Mutations at the interface of a nanobody and a bacterial monooxygenase

The target is an antibiotic biosynthesis monooxygenase from Gammaproteobacteria. The site lies in the C-terminal half of the sequence shown, where helices and a loop adjoin strands. The binder is a 121-residue nanobody, numbered sequentially along its chain and not by an antibody scheme.

Target sequence: MIVIIATMKVKEGSGPEFESVMSELADAVRKDEPGNIQYTINLTSDGDYVILEKYKDQAAVQAHQKATHFKTSFPKLSQHLDGPPKIQFLKEVY

Starting nanobody: QVQLQESGGGLVQPGGSLRLSCAASGRLSRYSDMSWFRQAPGKEREFVAVAFWYEGFIFYADSVQGRFTVSRDDAKNTVYLQMNSLKPEDTAVYYCAIDQGYLDMDNADYWGQGTQVTVSS

Predicted complex (target, then binder):
């Protein structure tokens, strides 16, 4: 399985709108991407957002990247970001 | 080891254009993000643009949005920065950076030596 950690800093005051767009995206991912195992939106104590994603394999990750709901959501998200997302890919070992 | 070589810097008038290139040699992860940073004299290095390994997934700093275009050619392990409508405030040393993630499990950042861009009338 492939795990993705996406860390995003959000502009001051943009938290509610960011969460609204991310929640719609997460719902679409969970509903329409059969290879997705997990898609959760998490908040650190410093106020950063961390998206925890899990996919069956590389093909499922590619399906996520090509999904219309992902492509339409990212421009809406990016206006709320305070700097680029940091994206890490992990192989699940246990 | 990854080695990065930037090119395309120079002197240009306000309103002008430059195209920067950065070629990577050595072995890259297919999950490498390719980005540009810049540092003006007396200032901290700042983010300019990133082309994520995700096809078409791109992010710009607010200060360059609409003027700069980042692109990548994965067959050549090369990232480009097309800089249009240049302003004196864009004067800086421009650095290419590559962030490798998944296959290395290490957060290995590679940096070029920089190319000078000077915007002056």
């Amino acid at each position: 399985m492939i795990v993705i950690i996406a860390t995003m800093k959000v502009k001051e005051g943009s938290g509610p709108e960011f969460e609204s767009v991310m929640s719609e995206l997460a719902d679409a991912v969970r509903k329409d991407e059969p290879g997705n195992i997990q898609y959760t939106i998490n908040l650190t104590s410093d106020g950063d957002y961390v998206i925890l994603e899990k996919y069956k394999d590389q093909a499922a990750v590619q399906a996520h990247q090509k999904a219309t709901h992902f492509k339409t959501s990212f421009p809406k998200l990016s206006q709320h970001l305070d700097g680029p997302p940091k994206i890490q890919f992990l192989k699940e070992v246990y | 080891q990854v080695q990065l070589q930037e090119s395309g810097g120079g002197l240009v008038q306000p309103g002008g254009s430059l195209r920067l290139s950065c070629a990577a040699s050595g072995r890259l992860s297919r999950y490498s993000d390719m980005s540009w940073f810049r540092q003006a004299p007396g200032k901290e290095r700042e983010f300019v643009a990133v082309a994520f390994w995700y096809e078409g997934f791109i992010f710009y700093a607010d200060s360059v949005q609409g003027r700069f275009t980042v692109s990548r050619d994965d067959a050549k392990n090369t990232v480009y920065l097309q800089m249009n409508s240049l302003k004196p405030e864009d004067t800086a040393v421009y650095y290419c950076a590559i962030d490798q993630g998944y296959l290395d499990m290490d957060n290995a950042d590679y940096w070029g030596q920089g190319t000078q861009v000077t915007v002056s009338s």

All structures and binding outcomes here are computed, and none has been measured. Each candidate adds mutations to the running best, initially the starting nanobody, and is compared with it. Mutations are always in the binder and are carried forward only where stated.

The first candidate, F57V/F59L, changes two CDR2 phenylalanines. Binder F57 rests on target F70 and F74, while binder F59 covers target S78, L81, G83, P84 and P85. The pair renders the binder much less potent in the prediction. No reliable pose emerges, so new contacts cannot be read. Smaller aliphatic side chains may cover this nonpolar surface poorly, although the two effects cannot be separated.

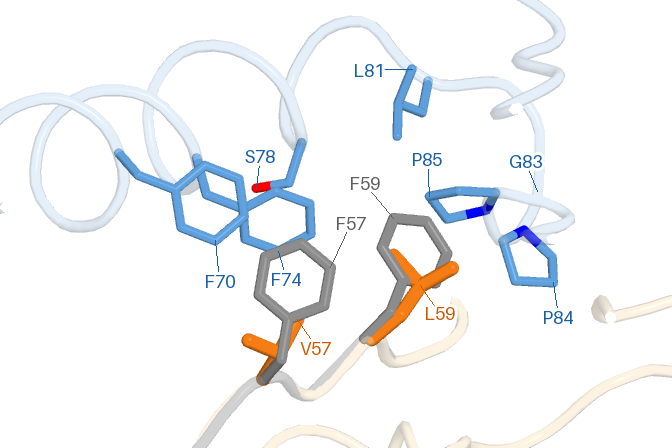
F57V/F59L is overlaid on the earlier pose by target F70, F74, L81 and P84, with old side chains gray, new ones orange and target residues blue. Here and below, any dashes link polar atoms that lie close in one sampled model; a bond that most other predictions lack is treated as absent in the text.

F52L/Y102L replaces a CDR2 ring lying against target P85 and I87 and a CDR3 ring lying against target F89, L90 and K91. This candidate is classified as reducing predicted affinity, and its placement is uncertain. Leucine keeps the hydrophobic character but lacks a flat face, which may matter at either position.

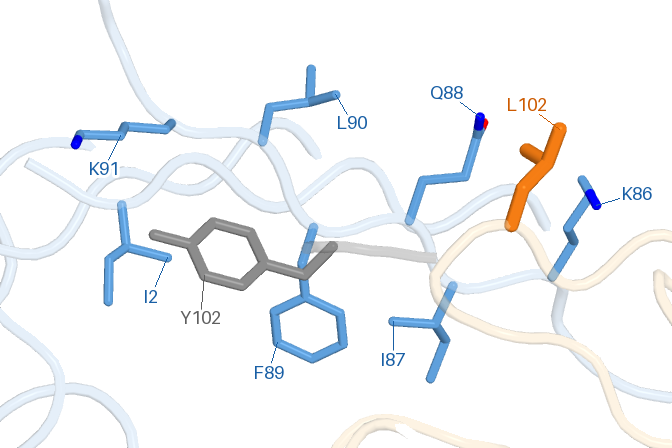
Y102L is overlaid on the earlier pose near target F89, L90 and K91.

F59L/N107H removes the ring on the target's S78 to P85 stretch and alters a CDR3 asparagine with no lasting contact. In short, the predicted result is far worse. The model again settles on no dependable pose. Suspicion falls on F59L, which this candidate shares with the first, although it is not tested alone.

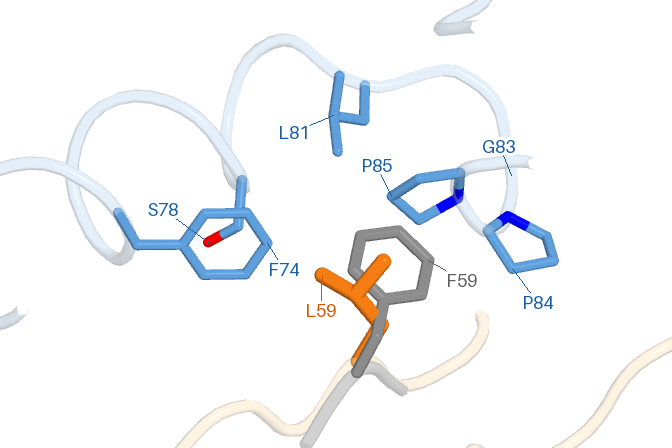
F59L is shown with target S78, L81, P84 and P85.

E55I changes a CDR2 glutamate that has no stable partner on the target. On assessment, the binder is predicted to outperform the running best, and the mutation is carried forward. The isoleucine packs against target F74 and I87. Nearby, binder Y54 gains contact with target I4 and a hydrogen bond to target E53, and binder W53 forms a backbone hydrogen bond with target Q65, while binder F57 leaves target F70. A charge that is probably costly to bury has given way to a side chain suited to these hydrophobic neighbors.

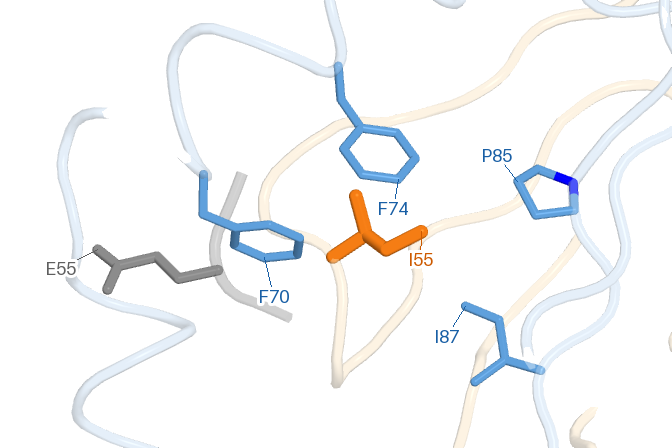
E55I is shown by target F74 and I87, with the old binder overlaid on the new pose.

F57N/D104Y alters the ring that now touches target F74, P75 and S78, along with a CDR3 aspartate that makes no regular contact. Bearing these substitutions, the binder is expected to bind less strongly. Binder N57 retains only target F74, the new tyrosine finds no partner, and binder Y31 in CDR1 loses its hydrogen bond to target Q58. A small polar amide is probably a poor substitute for a ring on this helix surface.

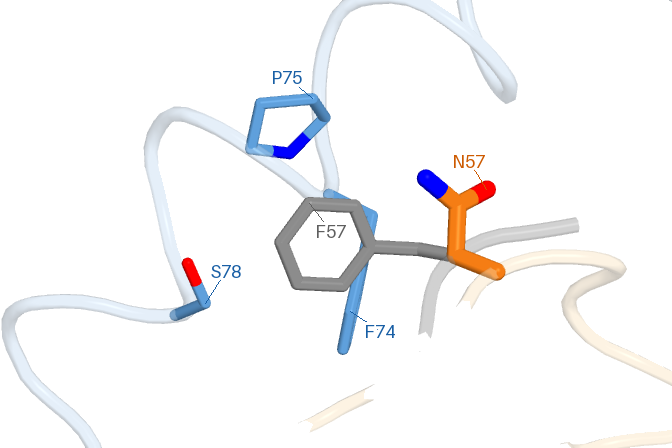
F57N is shown with target F74, P75 and S78.

Y54Q replaces a deeply engaged CDR2 tyrosine. It packs among target I4, E53, V61, H64, Q65, F70, I87 and F89, hydrogen-bonds to target E53 and H64, and makes a backbone hydrogen bond with target Q65. The mutation leaves the binder far less potent by prediction, with no convincing pose. Glutamine can form hydrogen bonds, but it presumably cannot both fill this largely hydrophobic pocket and reach its polar groups.

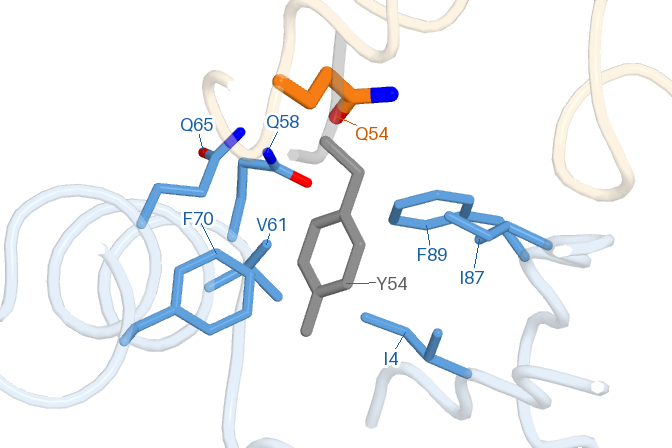
Y54Q is overlaid on the earlier pose among target I4, V61, F70, I87 and F89.

F57K/Y102T changes the ring on target F74, P75 and S78 and the tyrosine on target F89. The combination is classed as lowering predicted affinity. The lysine touches only target F74, and the threonine makes no steady contact. Binder I55 also loses target I87, and binder Y31 its bond to target Q58. Reduced aromatic packing at either mutated position could account for the decline.

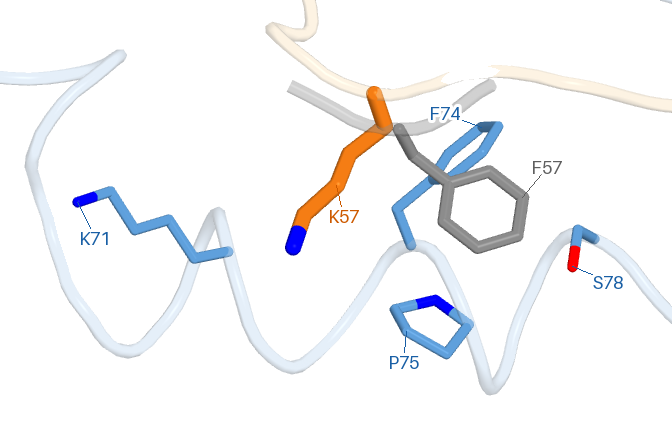
F57K is shown with target K71, F74, P75 and S78.

F52Y/D104G adds a hydroxyl to the ring on target P85 and I87 and removes the unengaged CDR3 aspartate side chain. The predicted outcome is better, and both mutations join the running best. Binder Y52 keeps the packing and hydrogen-bonds to the backbone of target P85, while binder G104 only grazes target Q88. Binder W53 gains target V61, although binder F59 loses target S78 and framework D62 loses its salt bridge to target K11. The added bond, the removal of a charge or greater loop freedom may each contribute.

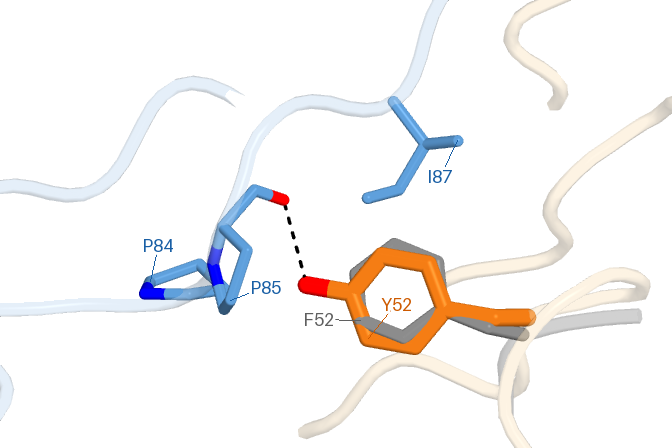
F52Y is shown with target P84, P85 and I87.

I58E/G101R changes a CDR2 isoleucine without a steady contact and a CDR3 glycine whose backbone hydrogen-bonds to that of target F89. The candidate is predicted to underperform the running best. The glutamate finds no partner, and the arginine merely brushes target I87 and Q88, without the backbone bond. Binder I55 picks up target F70 as binder Y54 leaves it, and binder F57 loses target S78. Disturbed backbone pairing is a plausible cause, but the glutamate may share responsibility.

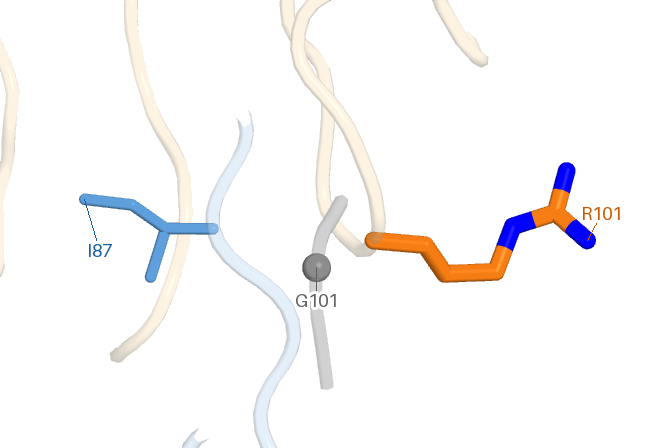
G101R is shown beside target I87.

Y54R/L103D replaces the pocket tyrosine and a CDR3 leucine that also pairs its backbone with target F89. With these substitutions, the modelled binding is much weaker. The pose shifts, binder R54 touches only target F89, and the aspartate has no stable contact. Binder Y31 loses target Q58 and F89. Arginine is likely ill suited to the pocket's nonpolar walls, and losing the backbone pairing may add to the cost.

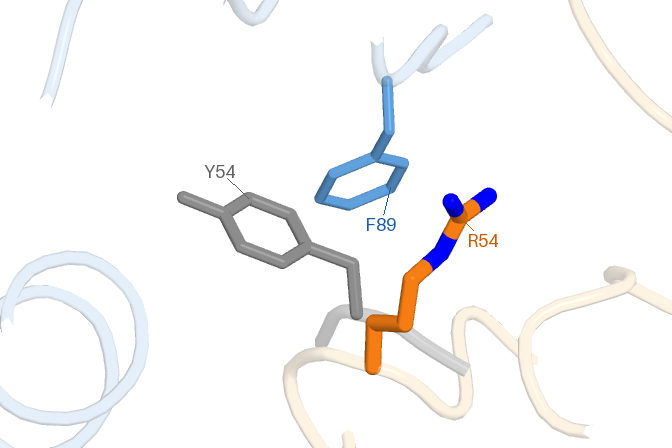
Y54R is shown by target F89, with the old binder overlaid on the new pose.

Y54H/G104D puts a smaller ring in place of the pocket tyrosine and restores aspartate where glycine skims target Q88. These changes make the binder much less potent in the model. The histidine contacts only target F89, the aspartate is unengaged, and binder W53 loses target V61 and Q65. The reversion may contribute, but the vacated pocket suggests that a shorter, more polar ring cannot stand in for tyrosine.

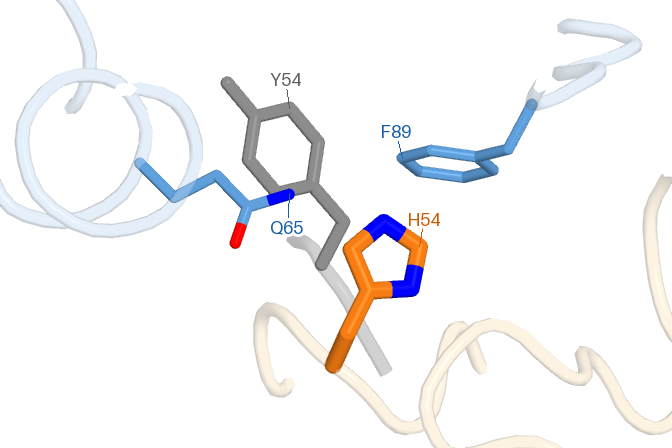
Y54H is shown by target Q65 and F89, with the old binder overlaid on the new pose.

Y54R/F59P changes the pocket tyrosine together with the ring on target L81, G83 and P84. It is classified as strongly reducing predicted affinity, and no trustworthy pose is found. Both aromatic contacts are given up at once, and proline may also distort the binder strand that carries position 59.

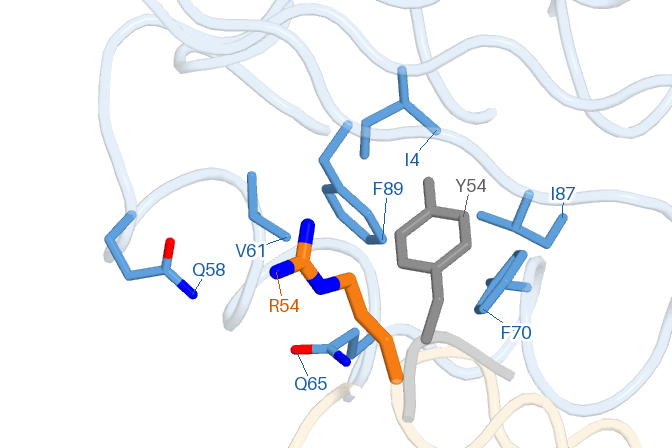
Y54R is overlaid on the earlier pose among target I4, V61, F70, I87 and F89.

Y54P/I55T alters the pocket tyrosine and the adjacent isoleucine on target F74 and I87. The computed verdict is much worse. The proline touches only target Q65, and the threonine makes no lasting contact. New contacts elsewhere, including a hydrogen bond from binder R30 to target Q58, do not compensate. The tip of CDR2 probably loses too much hydrophobic bulk, and proline may change its shape.

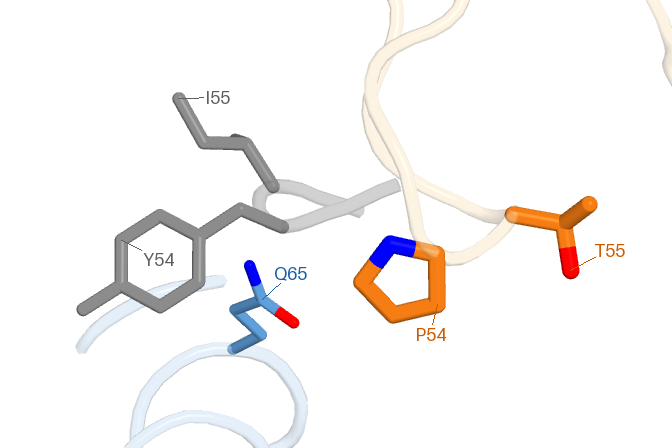
Y54P/I55T is shown by target Q65, with the old binder overlaid on the new pose.

F57V alone replaces the ring on target F74, P75 and S78. The binder is predicted to fall far short of the running best. The valine touches target F70 and F74, and nearby contacts rearrange: binder W53 loses target V61 and its backbone bond to target Q65, while binder I55 bonds to that glutamine instead. This single mutation shows that hydrophobicity is insufficient at position 57, where the larger ring may help to seat the whole loop.

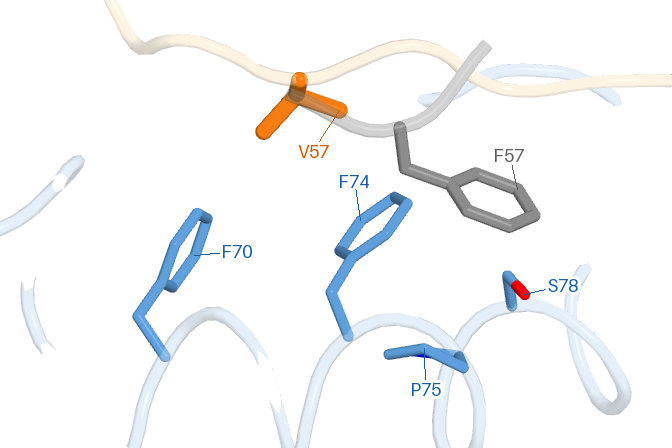
F57V is shown with target F70, F74, P75 and S78.

Y52W/Q100N enlarges the ring that packs on target P85 and I87 and bonds to the P85 backbone, and shortens a CDR3 glutamine with no steady contact. Bearing both, the binder is predicted to bind more strongly and becomes the running best. The tryptophan keeps the packing without the hydrogen bond, and the asparagine remains unengaged. The pose shifts, bringing binder Y54 against target I2 and Q58, with a backbone hydrogen bond to the latter. Binder Y31 loses its bond to target Q58, and binder W53 loses target V61 and its bond to target Q65. A broad ring may matter more than a hydroxyl at position 52, although an indirect effect of Q100N cannot be excluded.

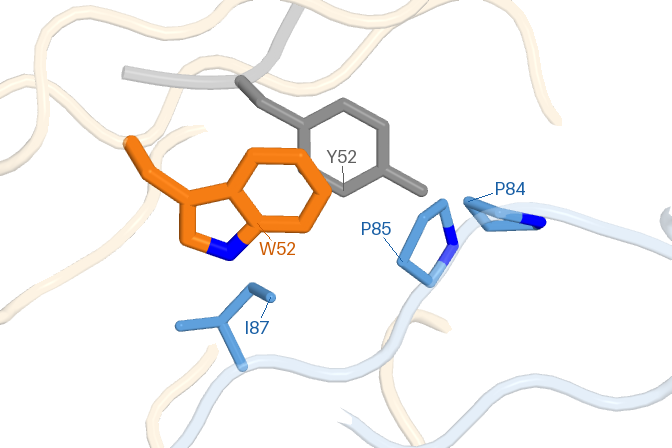
Y52W is shown with target P84, P85 and I87.

G104W places a large ring where glycine now lightly touches target K86. It renders the binder less potent in the prediction. The tryptophan does pack against target L90 and K91, so the contacts do not explain the decline. The loop may benefit from the small size or flexibility of glycine.

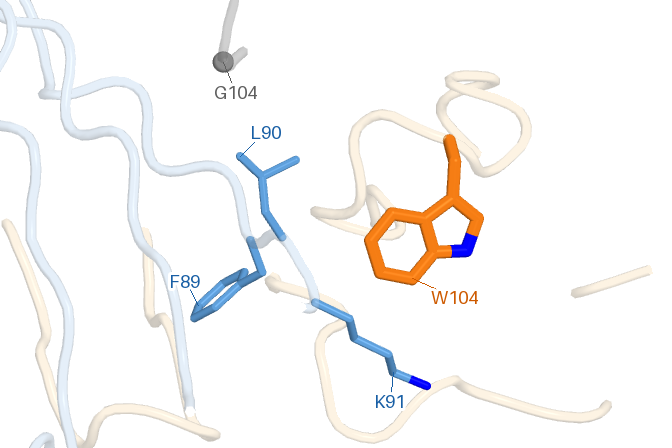
G104W is shown by target F89, L90 and K91, with the old binder overlaid on the new pose.

D99E lengthens a CDR3 aspartate that forms a salt bridge with target K86. The mutation is classed as greatly reducing predicted affinity. The glutamate keeps the charge but makes no stable contact. The salt bridge appears to depend on exact reach, with one extra methylene enough to misplace the carboxylate.

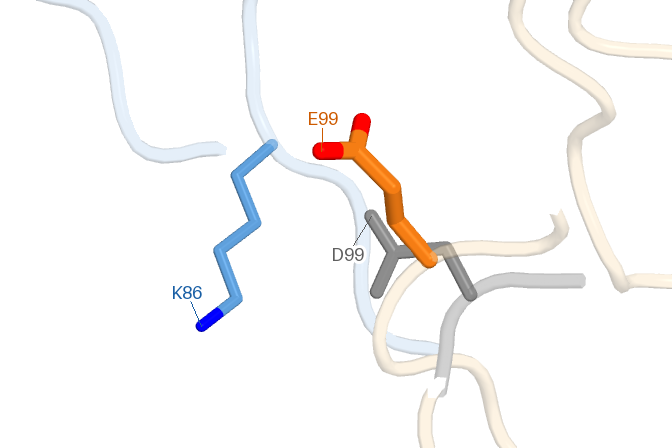
D99E is shown with target K86.

Y102W/G104R changes two CDR3 residues that only brush the target, at Q88 and K86 respectively. The prediction is far worse. The tryptophan packs on target F89, L90 and K91, the arginine finds no partner, and binder Y54 loses its backbone bond to target Q58 as binder F57 leaves target Q65. As with G104W, added bulk in CDR3 may cost more than the new packing returns.

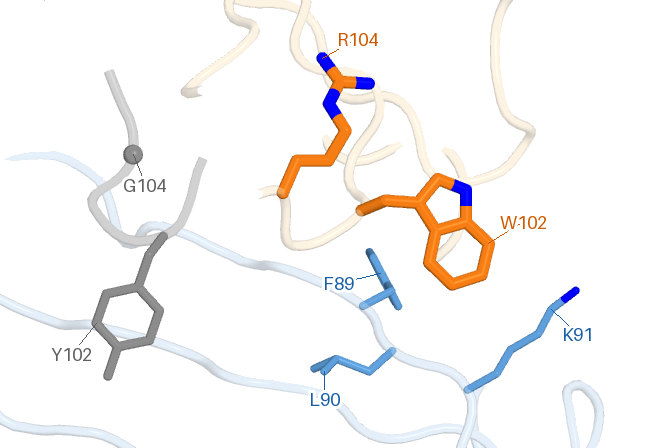
Y102W/G104R is shown by target F89, L90 and K91, with the old binder overlaid on the new pose.

F57V/G101N replaces the ring now lying on target Q65, F70 and F74 and a glycine in slight contact with target Q88. The candidate is predicted to trail the running best. The asparagine packs on target F89 and pairs with its backbone, but the valine keeps only target F74. Binder Y54 gains target V61 while losing target I2 and its backbone bonds to target Q58 and Q62. Given its effect alone in an earlier design, F57V is the likelier cause.

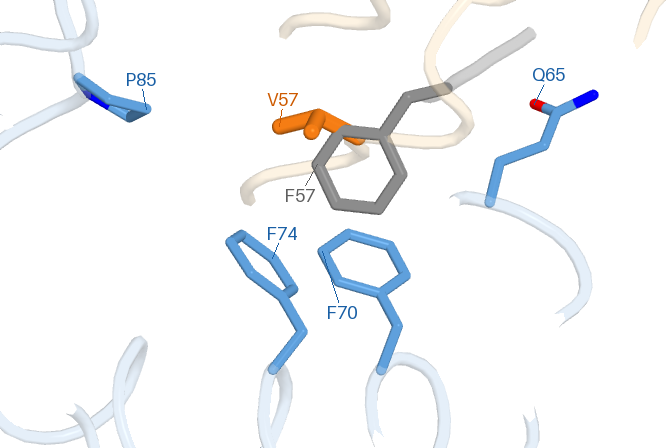
F57V is shown with target Q65, F70, F74 and P85.

The best design overall is the Y52W/Q100N candidate, which differs from the start by F52W/E55I/Q100N/D104G. Its predicted binding is far better than that of the starting nanobody, and its modelled interface is of moderate confidence.

Final nanobody: QVQLQESGGGLVQPGGSLRLSCAASGRLSRYSDMSWFRQAPGKEREFVAVAWWYIGFIFYADSVQGRFTVSRDDAKNTVYLQMNSLKPEDTAVYYCAIDNGYLGMDNADYWGQGTQVTVSS

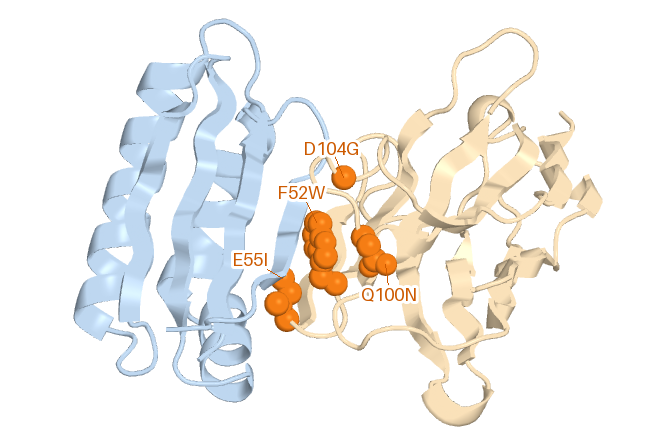
The final complex is shown with the target pale blue, the binder pale orange and the side chains that differ from the start as orange spheres.

The predictions favor a binder that meets this target with an aromatic, hydrophobic CDR2. In the final pose, binder Y54 lies against target I2, Q58 and F89, and every candidate replacing it fares much worse. Position 55 favors isoleucine over glutamate, against target V61, I87 and F89, and position 57 favors phenylalanine on target Q65, F70 and F74. Evidence from paired mutations supports a large ring at position 52, over target P85 and I87, and phenylalanine at position 59, over target F74, L81, P84 and P85. Binder Y31 and framework F47 add packing on target F89 and P84 respectively.

In CDR3, the predictions favor aspartate at position 99, for its salt bridge to target K86, and glycine at position 104. They disfavor shrinking the CDR2 rings, putting charged or small polar side chains on the hydrophobic patch, lengthening the aspartate, and adding bulk at position 104, even when that bulk makes new contacts.